The target is a 23S rRNA (pseudouridine1915-N3)-methyltransferase from the DPANN group.

Target sequence: MKVRVFCVGRLKEEFYREACAEYVKRLNRVEVIELRDSTPEGEAEEILKRLKDDFLVVLDETGEEKTSEGFAQFIGGRSGGITFVIGGPDGTSDKLKKRANLMMSMSKMTFPHELARLVLLEQVYRAQMINQNRKYHR

Starting minibinder: NDDNAGAFNDQTISLLGELFSALLNPTQEGRERVERKVEAAGLKAKLWRKLFQNSFAELRRQLAKIAAAQ

Here is the predicted structure of the unmutated complex.
């Protein structure tokens, strides 16, 4: 199934750029879209304009945590597209949060936004490996 | 596989997977295993420290809260 990831801003660190690019190269049907850093409201408008019928997941530390197996079941169980949103330093707007079909947390720990992007891509990769019954997950 | 400045390989991806497993579900054994593998792989210490130590500070806080609750 198709997965989209909206992220605010560019990756500044070479390590994050290379690591994220490698995961995207290995991922099946995953697109990463970088939004220009603006206001949470402006970012939400851009996302909602492009969302179409996708299931909208907003990443937020107050959101629901999933195990790697639970996340794989979530990804594999959807017939339609899934759009993930990683907000910028100022977070996501209330408008976007109200439109979310799921508010999700990857961890109770707070991650810098560049690390959050890498962690999400790794978790999507892990989910694909689980769903394909391939060695990777522990 | 010390060449992560230009490309990542299967070994590096596997190591990152183990790192993120240890960061998301921290245990003492998992952390120590990752630290040994990072040292053996010769990853750039500056980038690794930035990624790992910032997350470790939060990991240490969470572990301290769990220990205090017991």

All structures and binding effects described here come from computation, not measurement.

## Step 1: E18D, L23F

Both mutations lie in binder helix 1, where E18 has no lasting target contact and L23 grazes target M109. The prediction is essentially unchanged, so the starting design remains the running best. D18 only brushes target R138 and F23 finds no stable partner, which may explain the indifference.

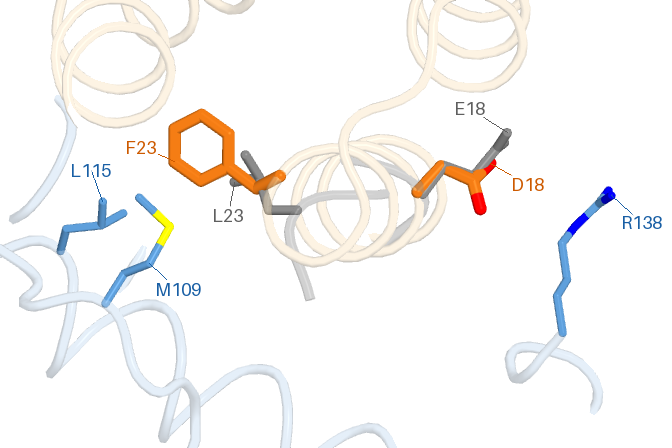
L23F and E18D with target M109, L115 and R138; in close-ups, old side chains are gray, new ones orange and target residues blue. Here and below, any dashes link polar atoms that lie close in one sampled model; a bond that most other predictions lack is treated as absent in the text.

## Step 2: S21A, L47T, E58H, I66L

Binder S21, in helix 1, lightly touches target R126, while L47, E58 and I66, in helix 3, have no persistent contacts. The modelled interface improves greatly, and this becomes the running best.

The binder shifts position. T47 lies against target F15 and hydrogen-bonds to target E18, and H58 meets target F111, P112 and L115. Binder L24, K50 and L51 gain contacts with target M106, F15 and L118, respectively, while A21 and L66 add none. Better anchoring of helix 3 is the likely reason, though no mutation is isolated.

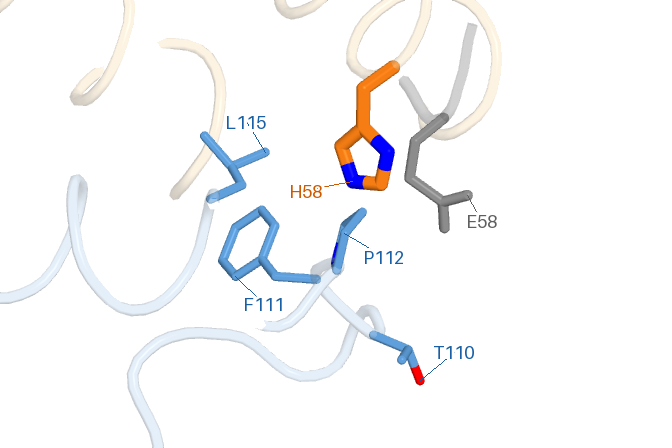
E58H with target T110, F111, P112 and L115, the old binder overlaid on the new pose.

## Step 3: I13Y, F20N, L24F, N54M

In binder helix 1, I13 contacts target Y23, R26 and Y125; F20 covers L118, V119 and E122; and L24 meets M106, F111, V119 and Q123. Binder N54, in helix 3, touches target F15 and hydrogen-bonds to Y16. The variant is a poorer predicted binder and is dropped.

Y13 and N20 form hydrogen bonds to target R26 and E122, but N20 loses target L118, F24 loses F111, and M54 loses the Y16 bond. Binder D10's salt bridge to target R26 also goes. Placing an amide on a largely hydrophobic patch may outweigh the gains.

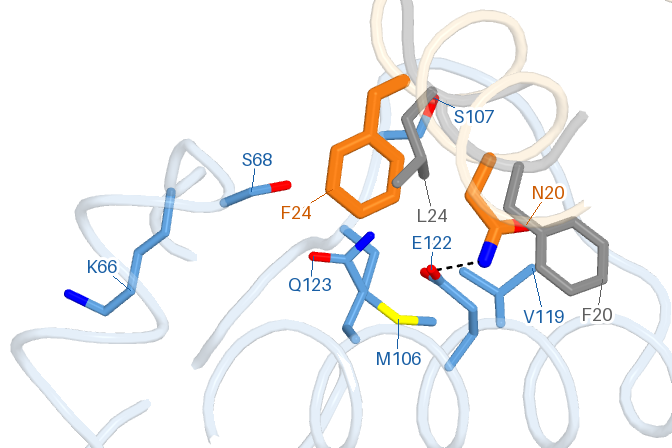
L24F and F20N with target M106, V119, E122 and Q123.

## Step 4: G17Y, L23P, K50R, L51F

Binder G17 hydrogen-bonds through its backbone to target R126, and L23 rests on target F111 and L115. Binder K50 and L51 share target F15, with L51 also reaching Y16 and L118. The set is computed to be strongly unfavorable and is discarded. No reliable placement emerges, so contacts cannot explain the result. Proline may distort helix 1, and the larger side chains may crowd the interface.

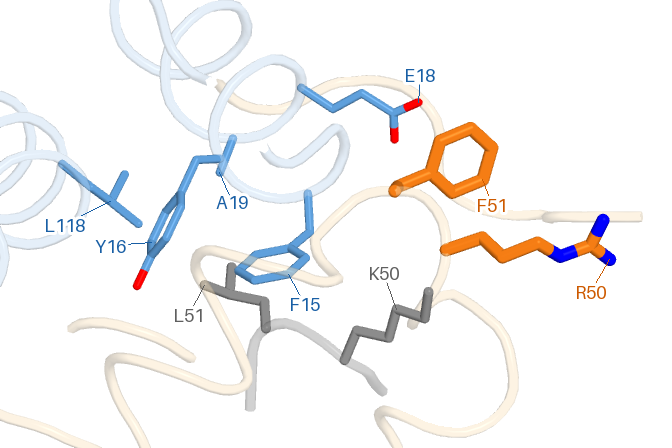
L51F and K50R with target F15, Y16 and L118, overlaid on the earlier pose.

## Step 5: S14N, L24I, K50D, S55R

Binder S14 and S55 skim target Y136 and L115, respectively. Binder L24 sits among target M106, F111, V119 and Q123, and K50 lies along F15. This variant comes out far behind in the prediction, with an uncertain pose, and is set aside. Branched isoleucine may fit leucine's site poorly, and aspartate offers little nonpolar surface to target F15.

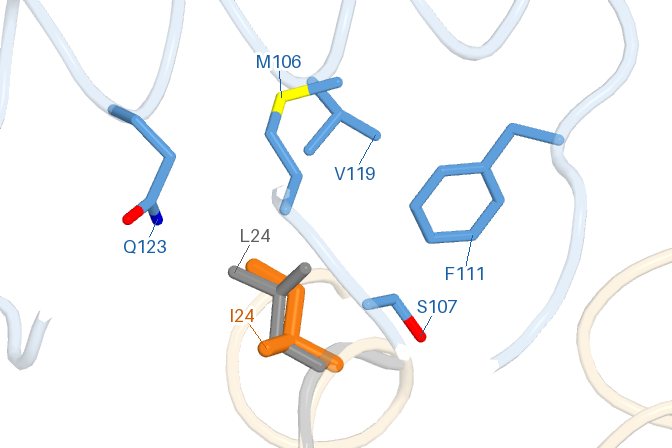
L24I with target M106, F111, V119 and Q123.

## Step 6: G17A, E18D

In binder helix 1, the G17 backbone bonds to target R126, which binder E18 only grazes. The pair is clearly favored by the calculation and becomes the running best.

A17 keeps the hydrogen bond and adds contact with target Y136, as does binder I13, while D18 has no lasting partner. Binder F8 moves from target E18 and A19 toward Y23 and R26, and binder D10 loses its R26 salt bridge. Alanine plausibly fills a small space and steadies the helix, although its effect is not separated from that of E18D.

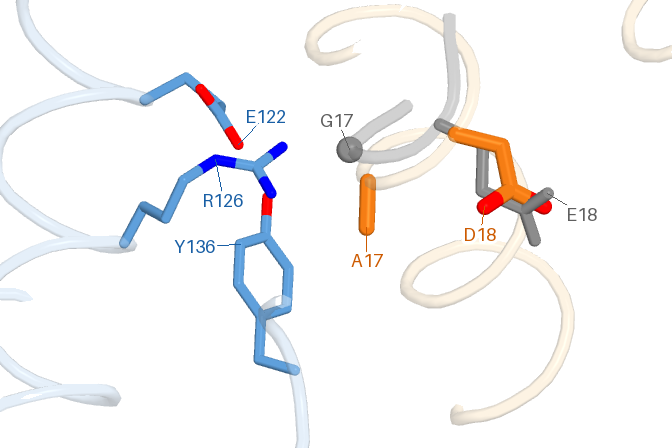
G17A and E18D with target E122, R126 and Y136.

## Step 7: L24V, L59F

Binder L24 now contacts target M106 and Q123 and makes a backbone hydrogen bond to S107. Binder L59, in helix 3, leans on target M109. The modelled interface deteriorates sharply, leaving no dependable pose, and neither mutation is kept. Both are hydrophobic, so the difficulty may be shape.

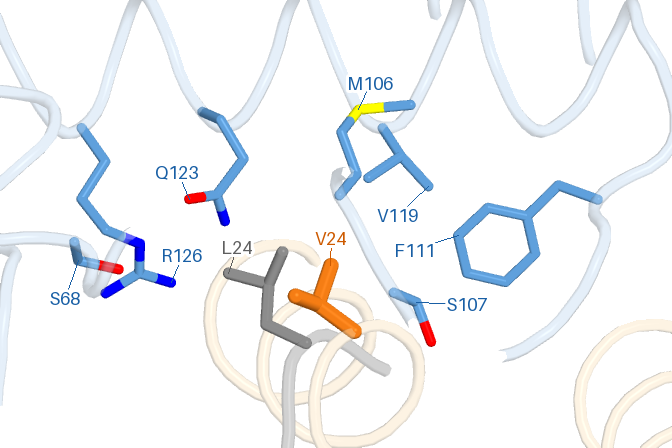
L24V with target M106, S107 and Q123.

## Step 8: P26F, Q62E

Binder loop residue P26 and helix 3 residue Q62 both touch target M109, and Q62 hydrogen-bonds to the target's T110 backbone. The calculation strongly disfavors the pair, which is dropped. The binding mode is unresolved, but losing proline may loosen the loop, and glutamate cannot donate a side-chain hydrogen bond as glutamine can.

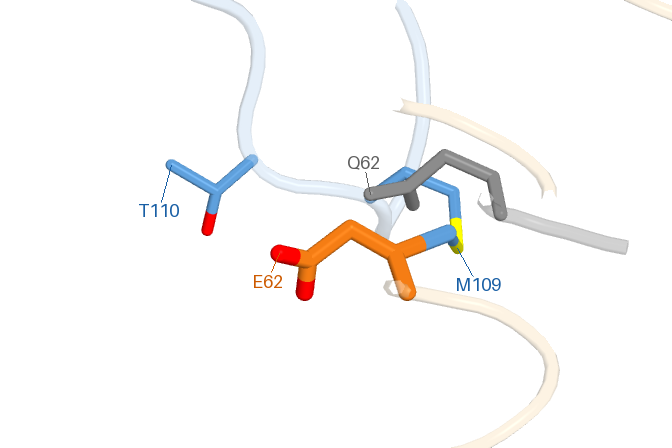
Q62E with target M109 and T110.

## Step 9: A21K, L59V

Binder A21 is in slight contact with target R126, and L59 adjoins target M109. The result is a much poorer predicted binder with no settled position, so the running best stands. Valine may fall short of M109, or the longer lysine may be awkward beside R126.

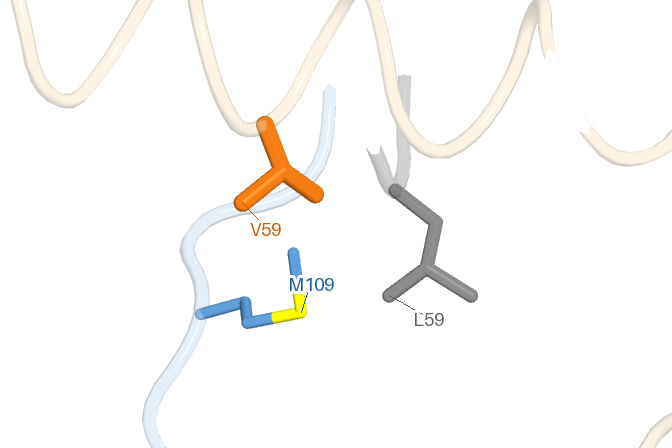
L59V with target M109, overlaid on the earlier pose.

## Step 10: A17G, F20Y, W48R, H58N

Binder A17 engages target R126 and Y136, and F20 spans Y23, L118, V119 and E122. In helix 3, W48 covers target A19 and E22, while H58 contacts P112 and L115 and bonds to the T110 backbone. The combination is computed to be highly unfavorable and is not kept. With no trustworthy pose, one can only suspect that smaller or more polar residues cover these surfaces less well.

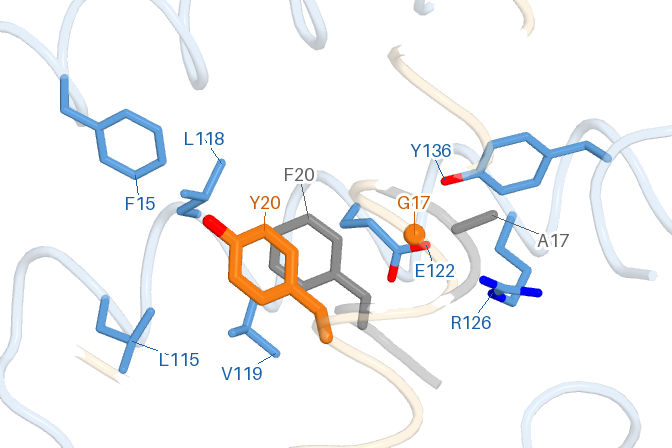
F20Y and A17G with target L118, V119, E122, R126 and Y136.

## Step 11: F20M, L24V, K50E, L51M

Binder F20 and L24 occupy neighboring sites around target V119 and M106, while K50 and L51 flank target F15. The variant falls far behind in the prediction and is discarded. Its placement is unreliable; flexible methionines and a shorter valine may fit less snugly, and E50 could repel target E18.

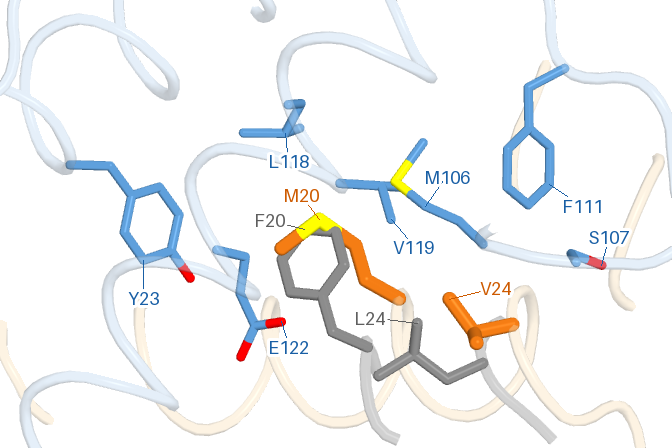
F20M and L24V with target Y23, M106, L118 and V119.

## Step 12: T47V, W48S

In binder helix 3, T47 touches target F15 and hydrogen-bonds to target E18, and W48 lies over A19 and E22. The pair is heavily disfavored by the calculation, which finds no convincing pose, and is dropped. Valine lacks threonine's hydroxyl and serine lacks tryptophan's broad ring, so either loss could matter.

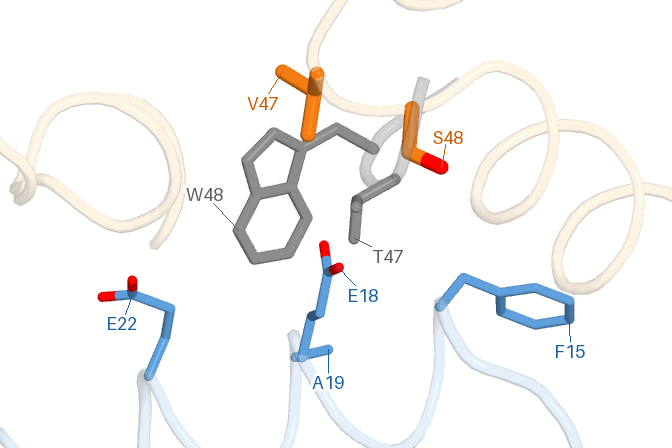
T47V and W48S with target F15, E18, A19 and E22, overlaid on the earlier pose.

## Step 13: A17G, Q28L, W48S, R61E

Binder A17 meets target R126 and Y136, and W48 meets A19 and E22. Binder Q28 (helix 2) and R61 (helix 3) have no regular partners. The modelled interface deteriorates severely, and the running best is retained.

The binder adopts another pose. G17 keeps its bond to target R126 but loses Y136, and S48, L28 and E61 make no sustained contact. The surface lost at binder positions 17 and 48 is a plausible cause.

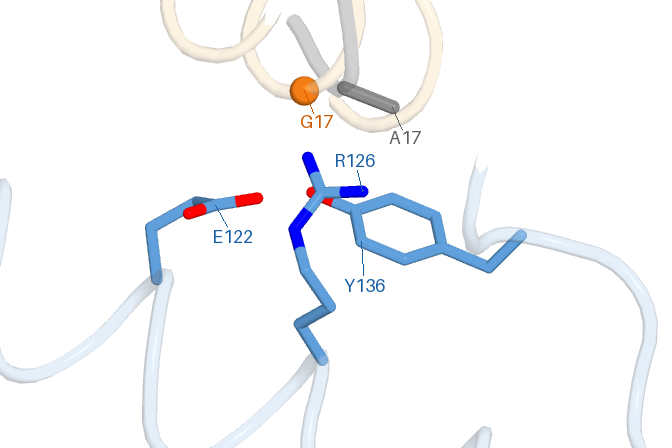
A17G with target E122, R126 and Y136.

## Step 14: I13T, L24F

Binder I13 rests against target Y136, and L24 against M106, S107 and Q123. Predicted binding is far poorer, without a well-defined pose, and both mutations are set aside. Threonine offers less hydrophobic surface, and phenylalanine may be too bulky. Every replacement of L24 so far accompanies a decline, though always alongside other mutations.

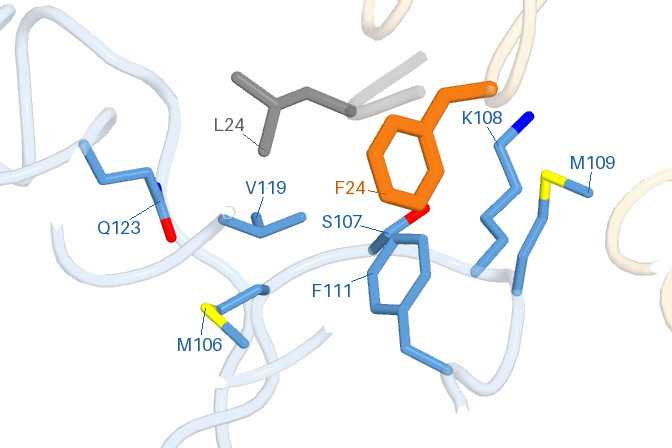
L24F with target M106, S107 and Q123, overlaid on the earlier pose.

## Step 15: F8W, A21E

Binder loop residue F8 contacts target E22, Y23 and R26, with a backbone hydrogen bond to R26, and A21 grazes target R126. The pair comes out far behind in the prediction and is not kept. No credible pose is available to explain why. Tryptophan may be too large, and since both lysine and glutamate at binder position 21 accompany losses, size may matter more than charge there.

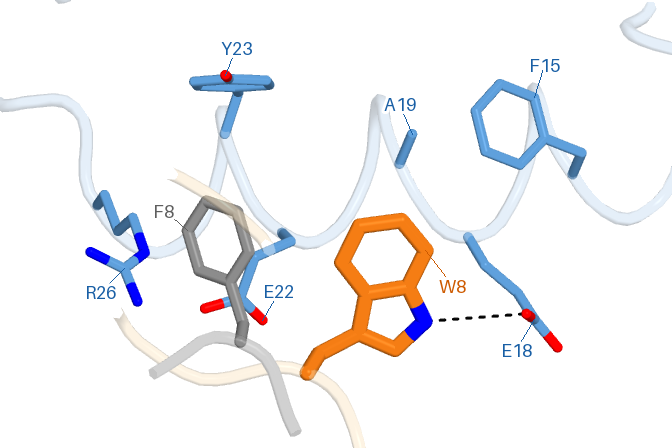
F8W with target E22, Y23 and R26.

## Step 16: T47Y, K50V

Binder T47 and K50 both touch target F15, and T47 also bonds to target E18. These mutations are computed to be very unfavorable and are dropped.

Y47 and V50 still reach target F15, but the E18 hydrogen bond disappears. Farther away, binder L24 gains target F111, but L23 and H58 lose their bonds to target S107 and T110, and L59 leaves M109. A change at one end of helix 3 seems to unseat the other.

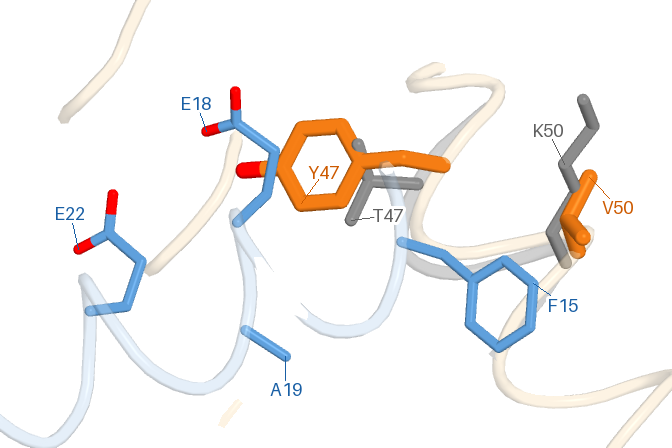
T47Y and K50V with target F15, E18, A19 and E22.

## Step 17: L16H, F20Y, N54D, Q62H

Binder L16 and F20 share target Y23, with F20 extending to L118, V119 and E122. Binder N54 touches target F15, and Q62 engages M109 and T110. The calculation strongly disfavors this set, and it is discarded. The pose is uncertain, but added polarity against the target's aromatic and aliphatic side chains may be costly.

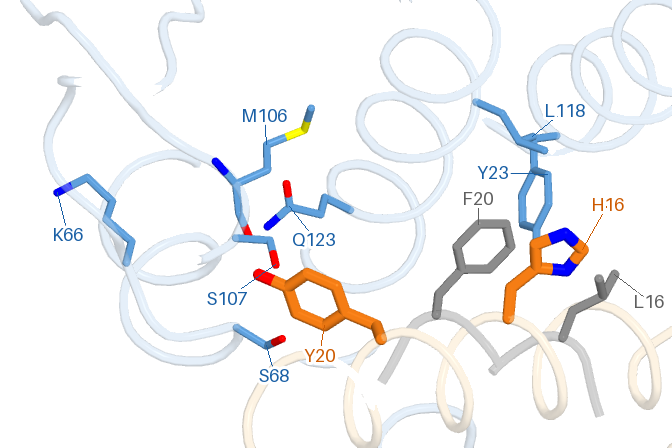
F20Y and L16H with target Y23 and L118, overlaid on the earlier pose.

## What the predictions favor

The best design overall comes from step 6 and carries G17A, E18D, S21A, L47T, E58H and I66L. It is a much better predicted binder than the start, with a confidently modelled interface.

Final sequence: NDDNAGAFNDQTISLLADLFAALLNPTQEGRERVERKVEAAGLKAKTWRKLFQNSFAHLRRQLAKLAAAQ

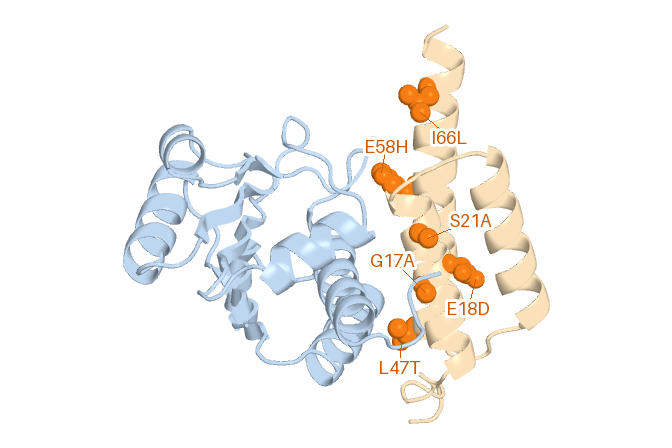
The final complex, with the target pale blue, the binder pale orange and side chains that differ from the start as orange spheres.

Because mutations always come in groups, individual preferences remain inferences. Along binder helix 1 and the preceding loop, the predictions favor hydrophobic residues of particular sizes: F8 and L16 at target Y23, I13 and a small A17 at Y136, F20 over L118 and V119, and L24 at M106. Backbone hydrogen bonds to target R26, S107 and R126 supplement them.

On binder helix 3, they favor T47's hydroxyl at target E18, W48's ring over A19 and E22, and K50, L51 and N54 around F15. The target's M109–P112 loop suits hydrophobic P26 and L59, with H58 and Q62 hydrogen-bonding to its T110 backbone.

The calculations argue against polar replacements for binder L16 or F20, reshaping L24 or L59, shrinking W48, losing the T47 hydrogen bond, and placing large residues at binder positions 17 or 21.